The target is a putative transcriptional regulator from Spirochaetaceae, possibly a single domain of the full protein.

Target sequence: MNERLGTDSPLFLQIKQKIEDMIVSGSLQAGDQVPSSTNLVNFYQVNHLTVLKGMNLLVDEGVIYKKRGVGMFVADDARIRLLQQRREQLSDQFIRPLLREARYLEVSLPELVTMITNCAKEE

The binder is a nanobody, numbered sequentially along its chain rather than by an antibody scheme.

Starting nanobody: QVQLQESGGGLVQAGGSLRLSCKASGILSRLDEVTWYRQAPGKERELVALIMRSGAILTVDSVKGRFTISRDNVQNTVYLEMNNLKPEDTAVYYCNAQRRAEGADYWGQGTQVTVSS

Here is the predicted structure of the unmutated complex.
């Protein structure tokens, strides 16, 4: 799925997240080869250094690994690591901003829980 | 060495459909990445969709929901199904394949797609 890059965060972090999304969704599995940097450049319309920076962060985190002269591949435990990382980030990236906005709108915690439950039923 | 041959182009009215084929002369499953590009007159070549050996797919937003890339490893062919075609889809469509362990990059000669209004 082609998703436009936004303007709210550095492009290299967005490239990093797009590749992570492919792993989390199961589109790329352990041992699979990641799309080439050239095609990611052409797909996302960003410069090569931006793509390489995003990919290198994933290498540094052990999510993907480099086979010299061959390319980048998904690490054996990449999906498990990413899912655990995202669960640990739920509080800071989603729950705390929600609680802050609820406080500004004077929505009580019990009322907020009710709203969340109702939204879940509409899914 | 792999040779790529595109086919399935032609003239079609807006709203119509075409199915492009990219047949490889070798074993398709050995190619790491197969990509459809297109080039309209006076414009630079642009990526349309790609499919990895793993089956992972990327498709650009301008054709998402209308174009579908797929492959058949038995027939050694990658397809681009193009639906709801628009005049702006008019271009020469090229198949590209990569075999990165060898640094190899293969291109077909292209097939013309013309969408009339």
């Amino acid at each position: 799925m082609n998703e436009r890059l936004g303007t709210d965060s550095p492009l290299f972090l967005q490239i990093k997240q797009k590749i992570e999304d492919m792993i989390v969704s199961g589109s790329l599995q352990a041992g699979d080869q990641v799309p080439s940097s050239t095609n990611l450049v052409n797909f996302y319309q960003v410069n090569h250094l931006t793509v390489l920076k995003g990919m290198n962060l994933l290498v540094d985190e052990g999510v993907i690994y480099k086979k010299r002269g061959v390319g980048m591949f998904v690490a054996d435990d990449a999906r498990i690591r990413l899912l655990q990382q995202r669960r640990e980030q739920l509080s800071d990236q989603f729950i705390r901003p929600l609680l802050r906005e609820a406080r500004y709108l004077e929505v009580s915690l019990p009322e907020l829980v009710t709203m969340i439950t109702n939204c879940a039923k509409e899914e | 060495q792999v040779q790529l041959q595109e086919s399935g182009g032609g003239l079609v009215q807006a709203g119509g459909s075409l199915r492009l084929s990219c047949k490889a002369s070798g074993i398709l499953s050995r190619l790491d990445e197969v990509t459809w590009y297109r080039q309209a007159p006076g414009k630079e070549r642009e990526l349309v969709a790609l499919i990895m050996r793993s089956g992972a797919i990327l498709t650009v937003d301008s054709v998402k929901g209308r174009f579908t890339i797929s492959r058949d490893n038995v027939q050694n062919t990658v397809y681009l199904e193009m639906n709801n075609l628009k005049p702006e889809d008019t271009a020469v469509y090229y198949c590209n394949a990569q075999r990165r362990a060898e640094g190899a990059d293969y291109w077909g000669q292209g097939t013309q797609v013309t969408v009339s209004s």

The site centers on the target's Q33 to S36 loop and the adjoining helix, which carries N39, L40, N42, F43 and Y44. Around them lie M22, S27, L28, D32, the N-terminus, G69 and V70. The starting nanobody meets this surface with all three CDRs and part of its framework.

Nothing here has been measured: every structure and every effect is a prediction. Each mutant is compared with the template, the best design up to that point. Mutations are always in the binder.

## Mutant 1: R100V+A101Y

The model says R100V+A101Y greatly weakens the interface with the target. In the template's CDR3, R100 rests against target Q33 and S36 and hydrogen bonds to the backbone of V34, while binder A101 only grazes target G69 and V70. The mutant has no reliable pose. Valine lacks arginine's reach and polar tip, and tyrosine may crowd its neighbors, so either could be responsible. The starting design remains the template.

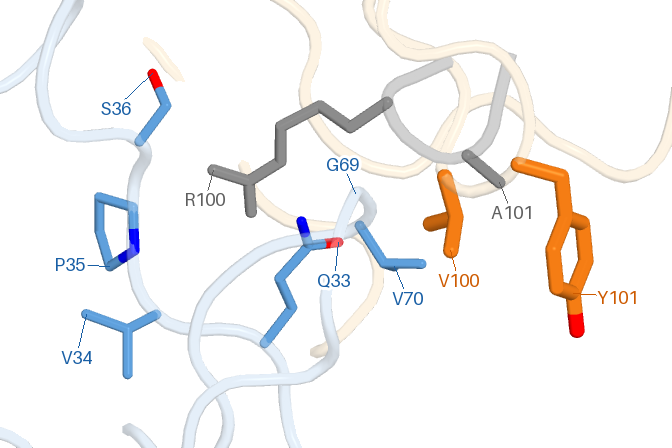
R100V+A101Y near target Q33 to S36, G69 and V70, with old side chains gray, new ones orange and target residues blue. In every panel, a dashed line is a polar contact in that particular model; the discussion ignores those that don't recur across predictions.

## Mutant 2: E33D+I57K

E33D+I57K is expected to weaken binding severely. Binder E33, in CDR1, lies against target P35, S36 and N39, hydrogen bonding to N39 and to both the side chain and backbone of S36. Binder I57, in CDR2, just brushes target M1 and S27. The mutant cannot be placed with confidence. Aspartate keeps the charge but is one carbon shorter and may fall short of these partners, though the lysine could also contribute. Neither mutation is kept.

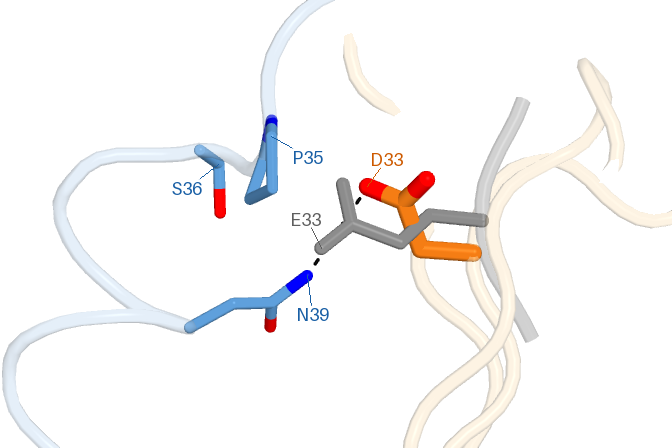
E33D beside target P35, S36 and N39.

## Mutant 3: D32L+L58R

Predicted binding verdict for D32L+L58R: much worsened. Binder D32, in CDR1, contacts target Q33, and binder L58, in CDR2, sits against target M22 and F43. No dependable pose emerges. The pair puts a hydrocarbon beside a polar amide and a charge against a hydrophobic patch, and either mismatch could be costly. The template stays.

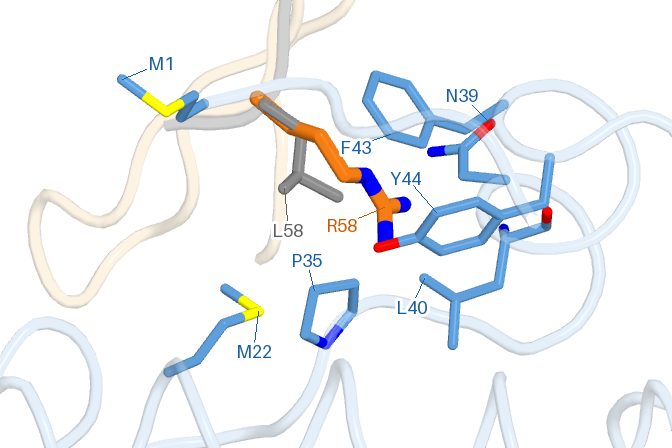
L58R, laid onto the template's pose, among target M22, P35, L40, F43 and Y44.

## Mutant 4: S54T+Q98R

So, S54T+Q98R versus the template: the mutant is predicted to bind more weakly. Binder S54, in CDR2, touches target D32, and binder Q98, in CDR3, is at the fringe of target S36 and N39. Both replacements add bulk, and arginine adds charge, but the mutant's pose is too uncertain to show which matters. Both are dropped.

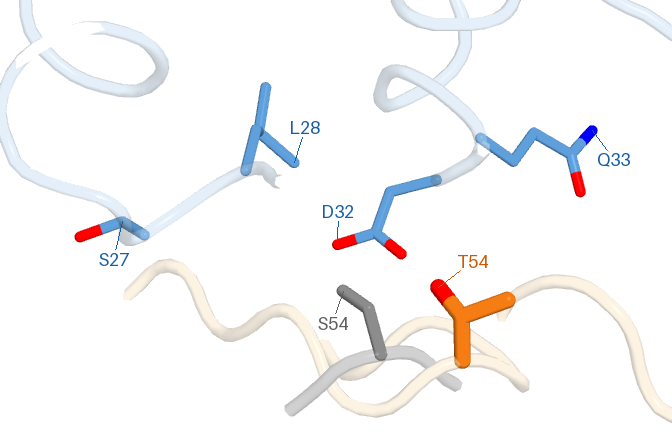
S54T near target S27, L28, D32 and Q33.

## Mutant 5: M52Y

It would seem that M52Y leaves predicted affinity for the target far lower. Binder M52, in CDR2, lies across target Q33 and P35, and with tyrosine there the model finds no convincing pose. A flexible methionine can mold itself to this loop, whereas a broad, rigid ring probably cannot. M52 stays.

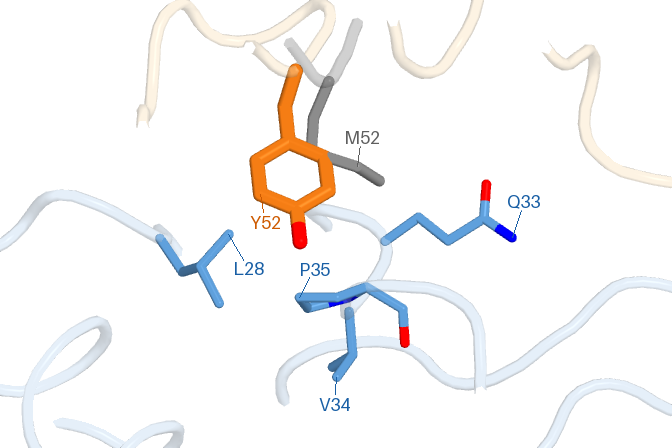
M52Y beside target L28, Q33, V34 and P35.

## Mutant 6: L58M+A101G

The model says L58M+A101G strengthens the interface with the target. Where binder L58 meets target M22 and F43, M58 settles against P35, L40, F43 and Y44. Binder G101 skims target G69 and V70 much as alanine does. Elsewhere, binder K64 trades its contact with target M1 for a salt bridge to target E3, and binder D32 loosens from target Q33.

The longer, unbranched methionine plausibly reaches further into the hydrophobic patch while staying nonpolar, unlike the arginine tried earlier. The glycine may also contribute. This mutant becomes the template.

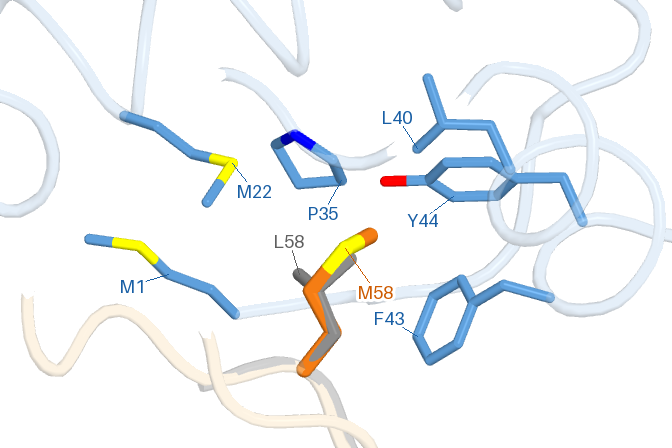
L58M among target M22, P35, L40, F43 and Y44.

## Mutant 7: T35K+G101Y

T35K+G101Y is expected to weaken binding sharply. Binder T35, in CDR1, hydrogen bonds to target N39, and binder G101 lies at the edge of target G69 and V70. The mutant yields no trustworthy pose. Lysine may be too long for the space beside N39. Tyrosine at 101 has now appeared in two poor mutants, though never alone. Neither mutation is carried forward.

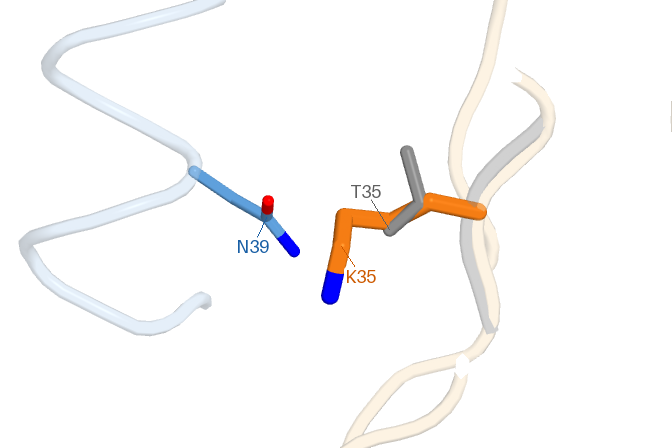
T35K, laid onto the template's pose, beside target N39.

## Mutant 8: T59I+R99L

Modelled binding verdict for T59I+R99L: improved. Binder T59, in CDR2, lightly touches target E3 and F43, and I59 keeps only the faint contact with F43. Binder position 99, in CDR3, has no lasting target contact as either arginine or leucine. The contacts do not explain the gain, which might come from the shape of the binder's own loops. Both mutations enter the template.

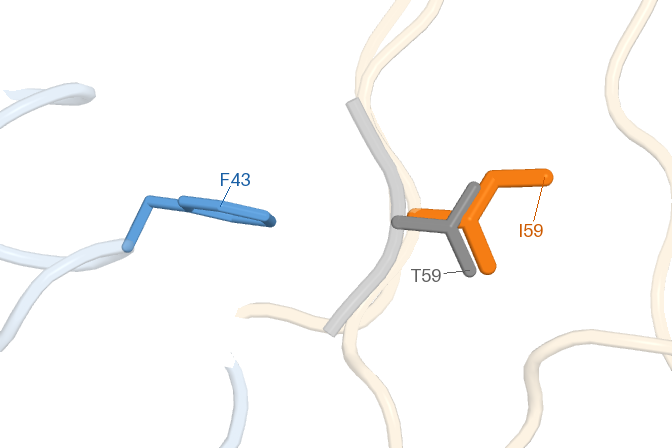
T59I beside target F43.

## Mutant 9: D32E

So, D32E versus the template: the mutant is predicted to bind more tightly. Binder D32 only grazes target Q33, whereas E32 rests firmly against it. Binder A56 also gains contact with target L28. Since the charge is unchanged, the likely benefit is the extra carbon, which lets the side chain span the gap. E32 joins the template.

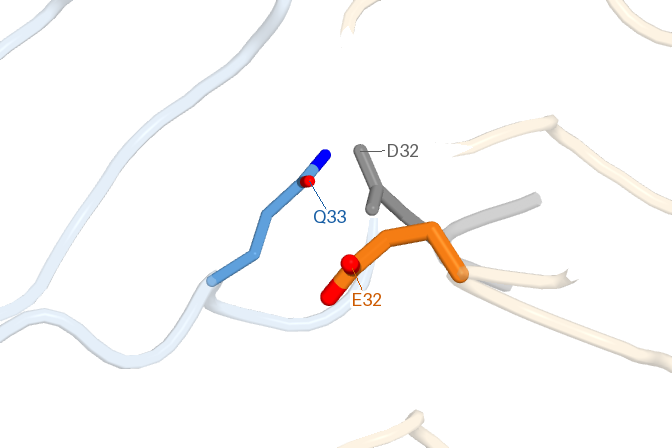
D32E beside target Q33.

## Mutant 10: T35S+Q98T

It would seem that T35S+Q98T leaves predicted affinity higher. In the current template, binder T35 contacts and hydrogen bonds to target N39, while binder Q98 hydrogen bonds to target Q33 and the backbone of V70. S35 hardly reaches N39, T98 makes no consistent target contact, and binder L47 loses its contact with N39.

These losses do not account for a gain, but they show that those hydrogen bonds are dispensable in the model. Smaller residues may ease crowding, which would fit the poorer mutants carrying K35 or R98. This mutant is the new template.

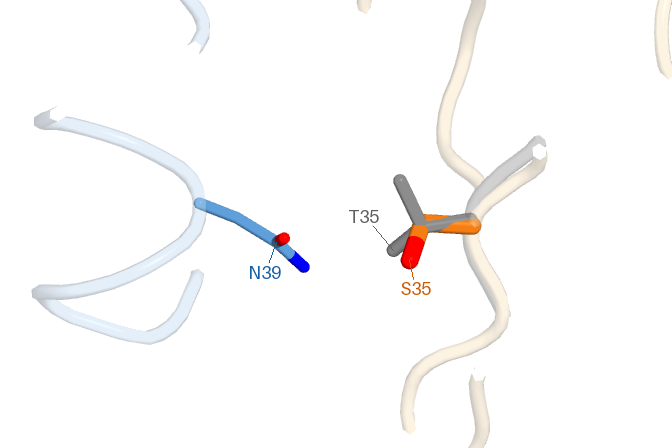
T35S beside target N39.

## Mutant 11: L50Y

The model says L50Y greatly weakens the interface with the target. Binder L50, in CDR2, sits against target N39, and the tyrosine mutant has no credible pose. Although tyrosine could in principle hydrogen bond to an asparagine, its ring is probably too large this close to the target helix. L50 is retained.

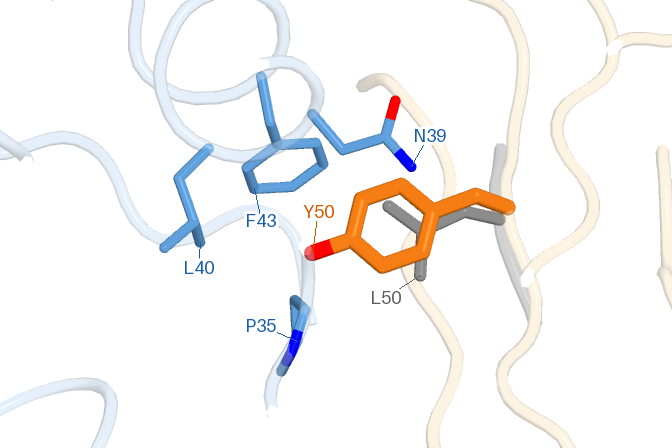
L50Y near target P35, N39, L40 and F43.

## Mutant 12: E32D+G103D

E32D+G103D is expected to weaken binding substantially. Shortening binder E32 reduces its contact with target Q33 to a graze. Binder G103, in CDR3, forms a backbone-to-backbone hydrogen bond with target G69, whereas D103 merely leans on G69. Binder E33 also loses contact with target P35. The shorter residue at 32 agrees with the earlier single mutation, and a side chain at 103 may additionally keep the backbones from pairing. The template is unchanged.

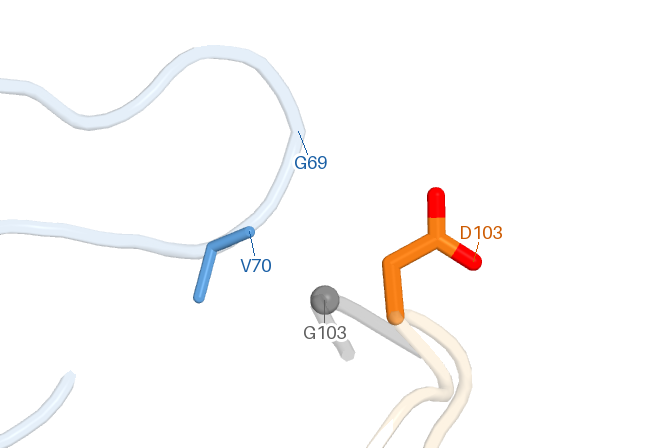
G103D beside target G69 and V70.

## Mutant 13: E32D+I59T

Predicted binding verdict for E32D+I59T: much worsened. Both positions return to their starting residues. Binder D32 again slips away from target Q33, while binder position 59 is marginal to target E3 and F43 as either isoleucine or threonine. The visible change is at 32, but I59 also arrived in a favorable pair, so the loss may be shared. E32 and I59 stay.

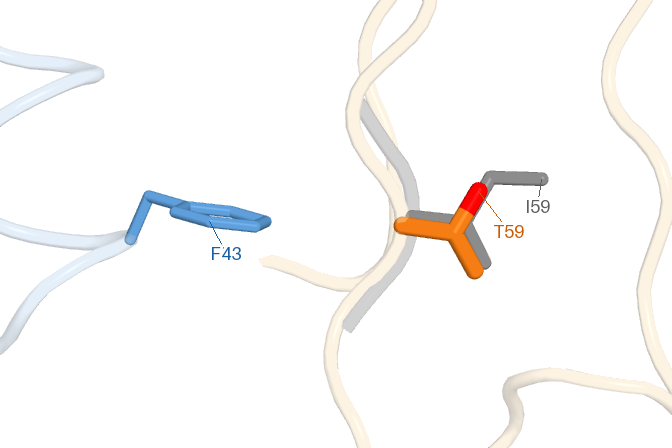
I59T beside target F43.

## Mutant 14: E32L

So, E32L versus the template: the mutant is predicted to bind far more weakly. Leucine still contacts target Q33, but the surrounding interface shifts. Binder E33 loses target P35, binder A56 loses target S27, and binder G103 loses its backbone bond to target G69. New contacts from binder D61 to target N2 and the E3 backbone, and from binder R100 to target V70, evidently do not compensate.

Touching Q33 is therefore not enough. Taken with the aspartate mutants, this suggests that position 32 needs both glutamate's length and its polar end. E32 is kept.

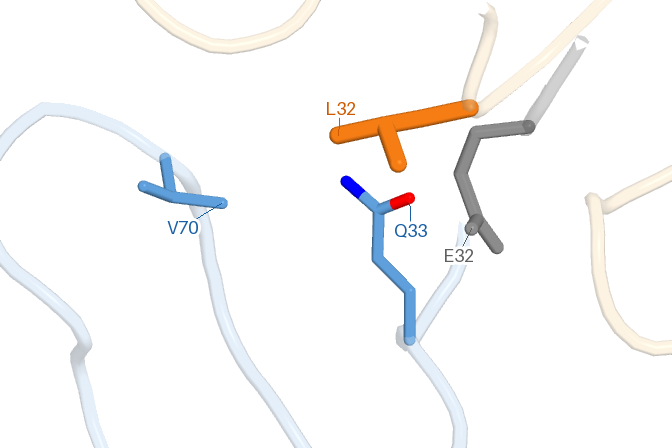
E32L with target Q33 and V70.

## Mutant 15: E33I+M52I

It would seem that E33I+M52I leaves predicted affinity much lower. Binder I33 contacts target Q33 instead of P35 and S36, and cannot make glutamate's hydrogen bonds to S36 and N39. Binder I52 keeps target P35 but loses Q33. Binder Y37 also loses its hydrogen bond to target N39, while binder S54 swaps packing against target D32 for a hydrogen bond. The broken polar network is a likely cause, though branching at 52 may add to it. Neither mutation is kept.

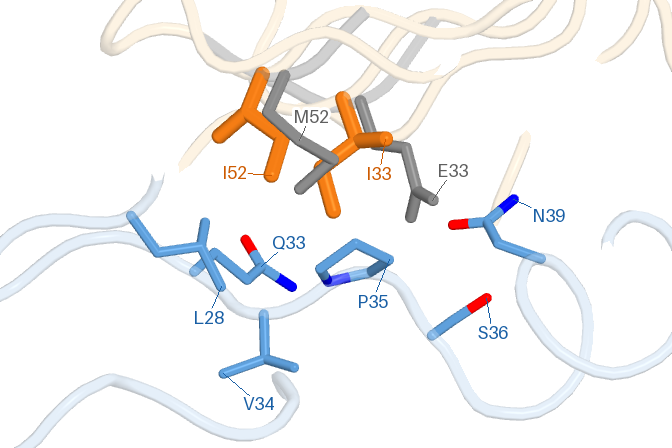
E33I+M52I near target L28, Q33, V34, P35, S36 and N39.

## Mutant 16: E33G

The model says E33G greatly weakens the interface with the target. Glycine holds none of glutamate's contacts with target P35, S36 and N39. The damage spreads: binder Y37 loses its hydrogen bond to target N39 and its packing on N42, and binder G103 loses its backbone bond to target G69. This single mutation suggests that E33 anchors the wider pose, consistent with the aspartate and isoleucine mutants. E33 stays.

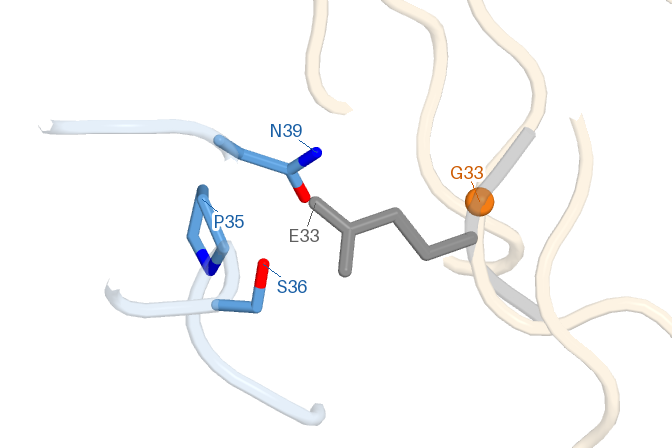
E33G beside target P35, S36 and N39.

## The resulting design

The best design is mutant 10, which carries D32E+T35S+L58M+T59I+Q98T+R99L+A101G relative to the start. It is predicted to bind far better than the starting nanobody, with a confidently modelled interface.

Final nanobody: QVQLQESGGGLVQAGGSLRLSCKASGILSRLEEVSWYRQAPGKERELVALIMRSGAIMIVDSVKGRFTISRDNVQNTVYLEMNNLKPEDTAVYYCNATLRGEGADYWGQGTQVTVSS

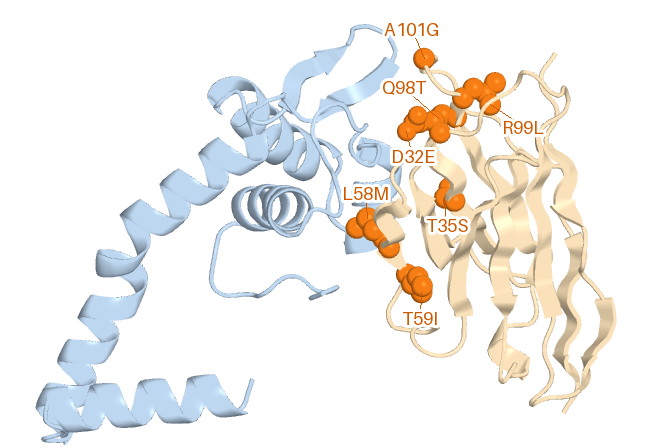
The whole final complex, with the target pale blue, the binder pale orange and side chains that differ from the start as orange spheres.

## What this target wants

The predictions favor two glutamates in the binder's CDR1. E33 hydrogen bonds to target S36 and N39, and E32 reaches target Q33. Shorter or nonpolar replacements fare poorly, with the clearest evidence from single mutations at each position.

In CDR2, they favor moderately sized hydrophobic side chains: L50 against target N39, M52 across target Q33 and P35, and M58 in the patch of target M22, P35, L40, F43 and Y44. The model also uses framework residues that were never varied, with binder Y37 bonding to target N39 and N42, binder L47 and V60 covering target F43, and binder K64 pairing with target E3. In CDR3, binder G103 pairs its backbone with target G69.

The predictions argue against tyrosine at binder positions 50 and 52. With less certainty, because these changes came in pairs, they favor small residues at 35, 98, 101 and 103 and disfavor a charge at 58, while I59 and L99 accompany a gain that the contacts leave unexplained. Overall, they favor side chains of the right length and polarity over added bulk or simply more hydrogen bonds.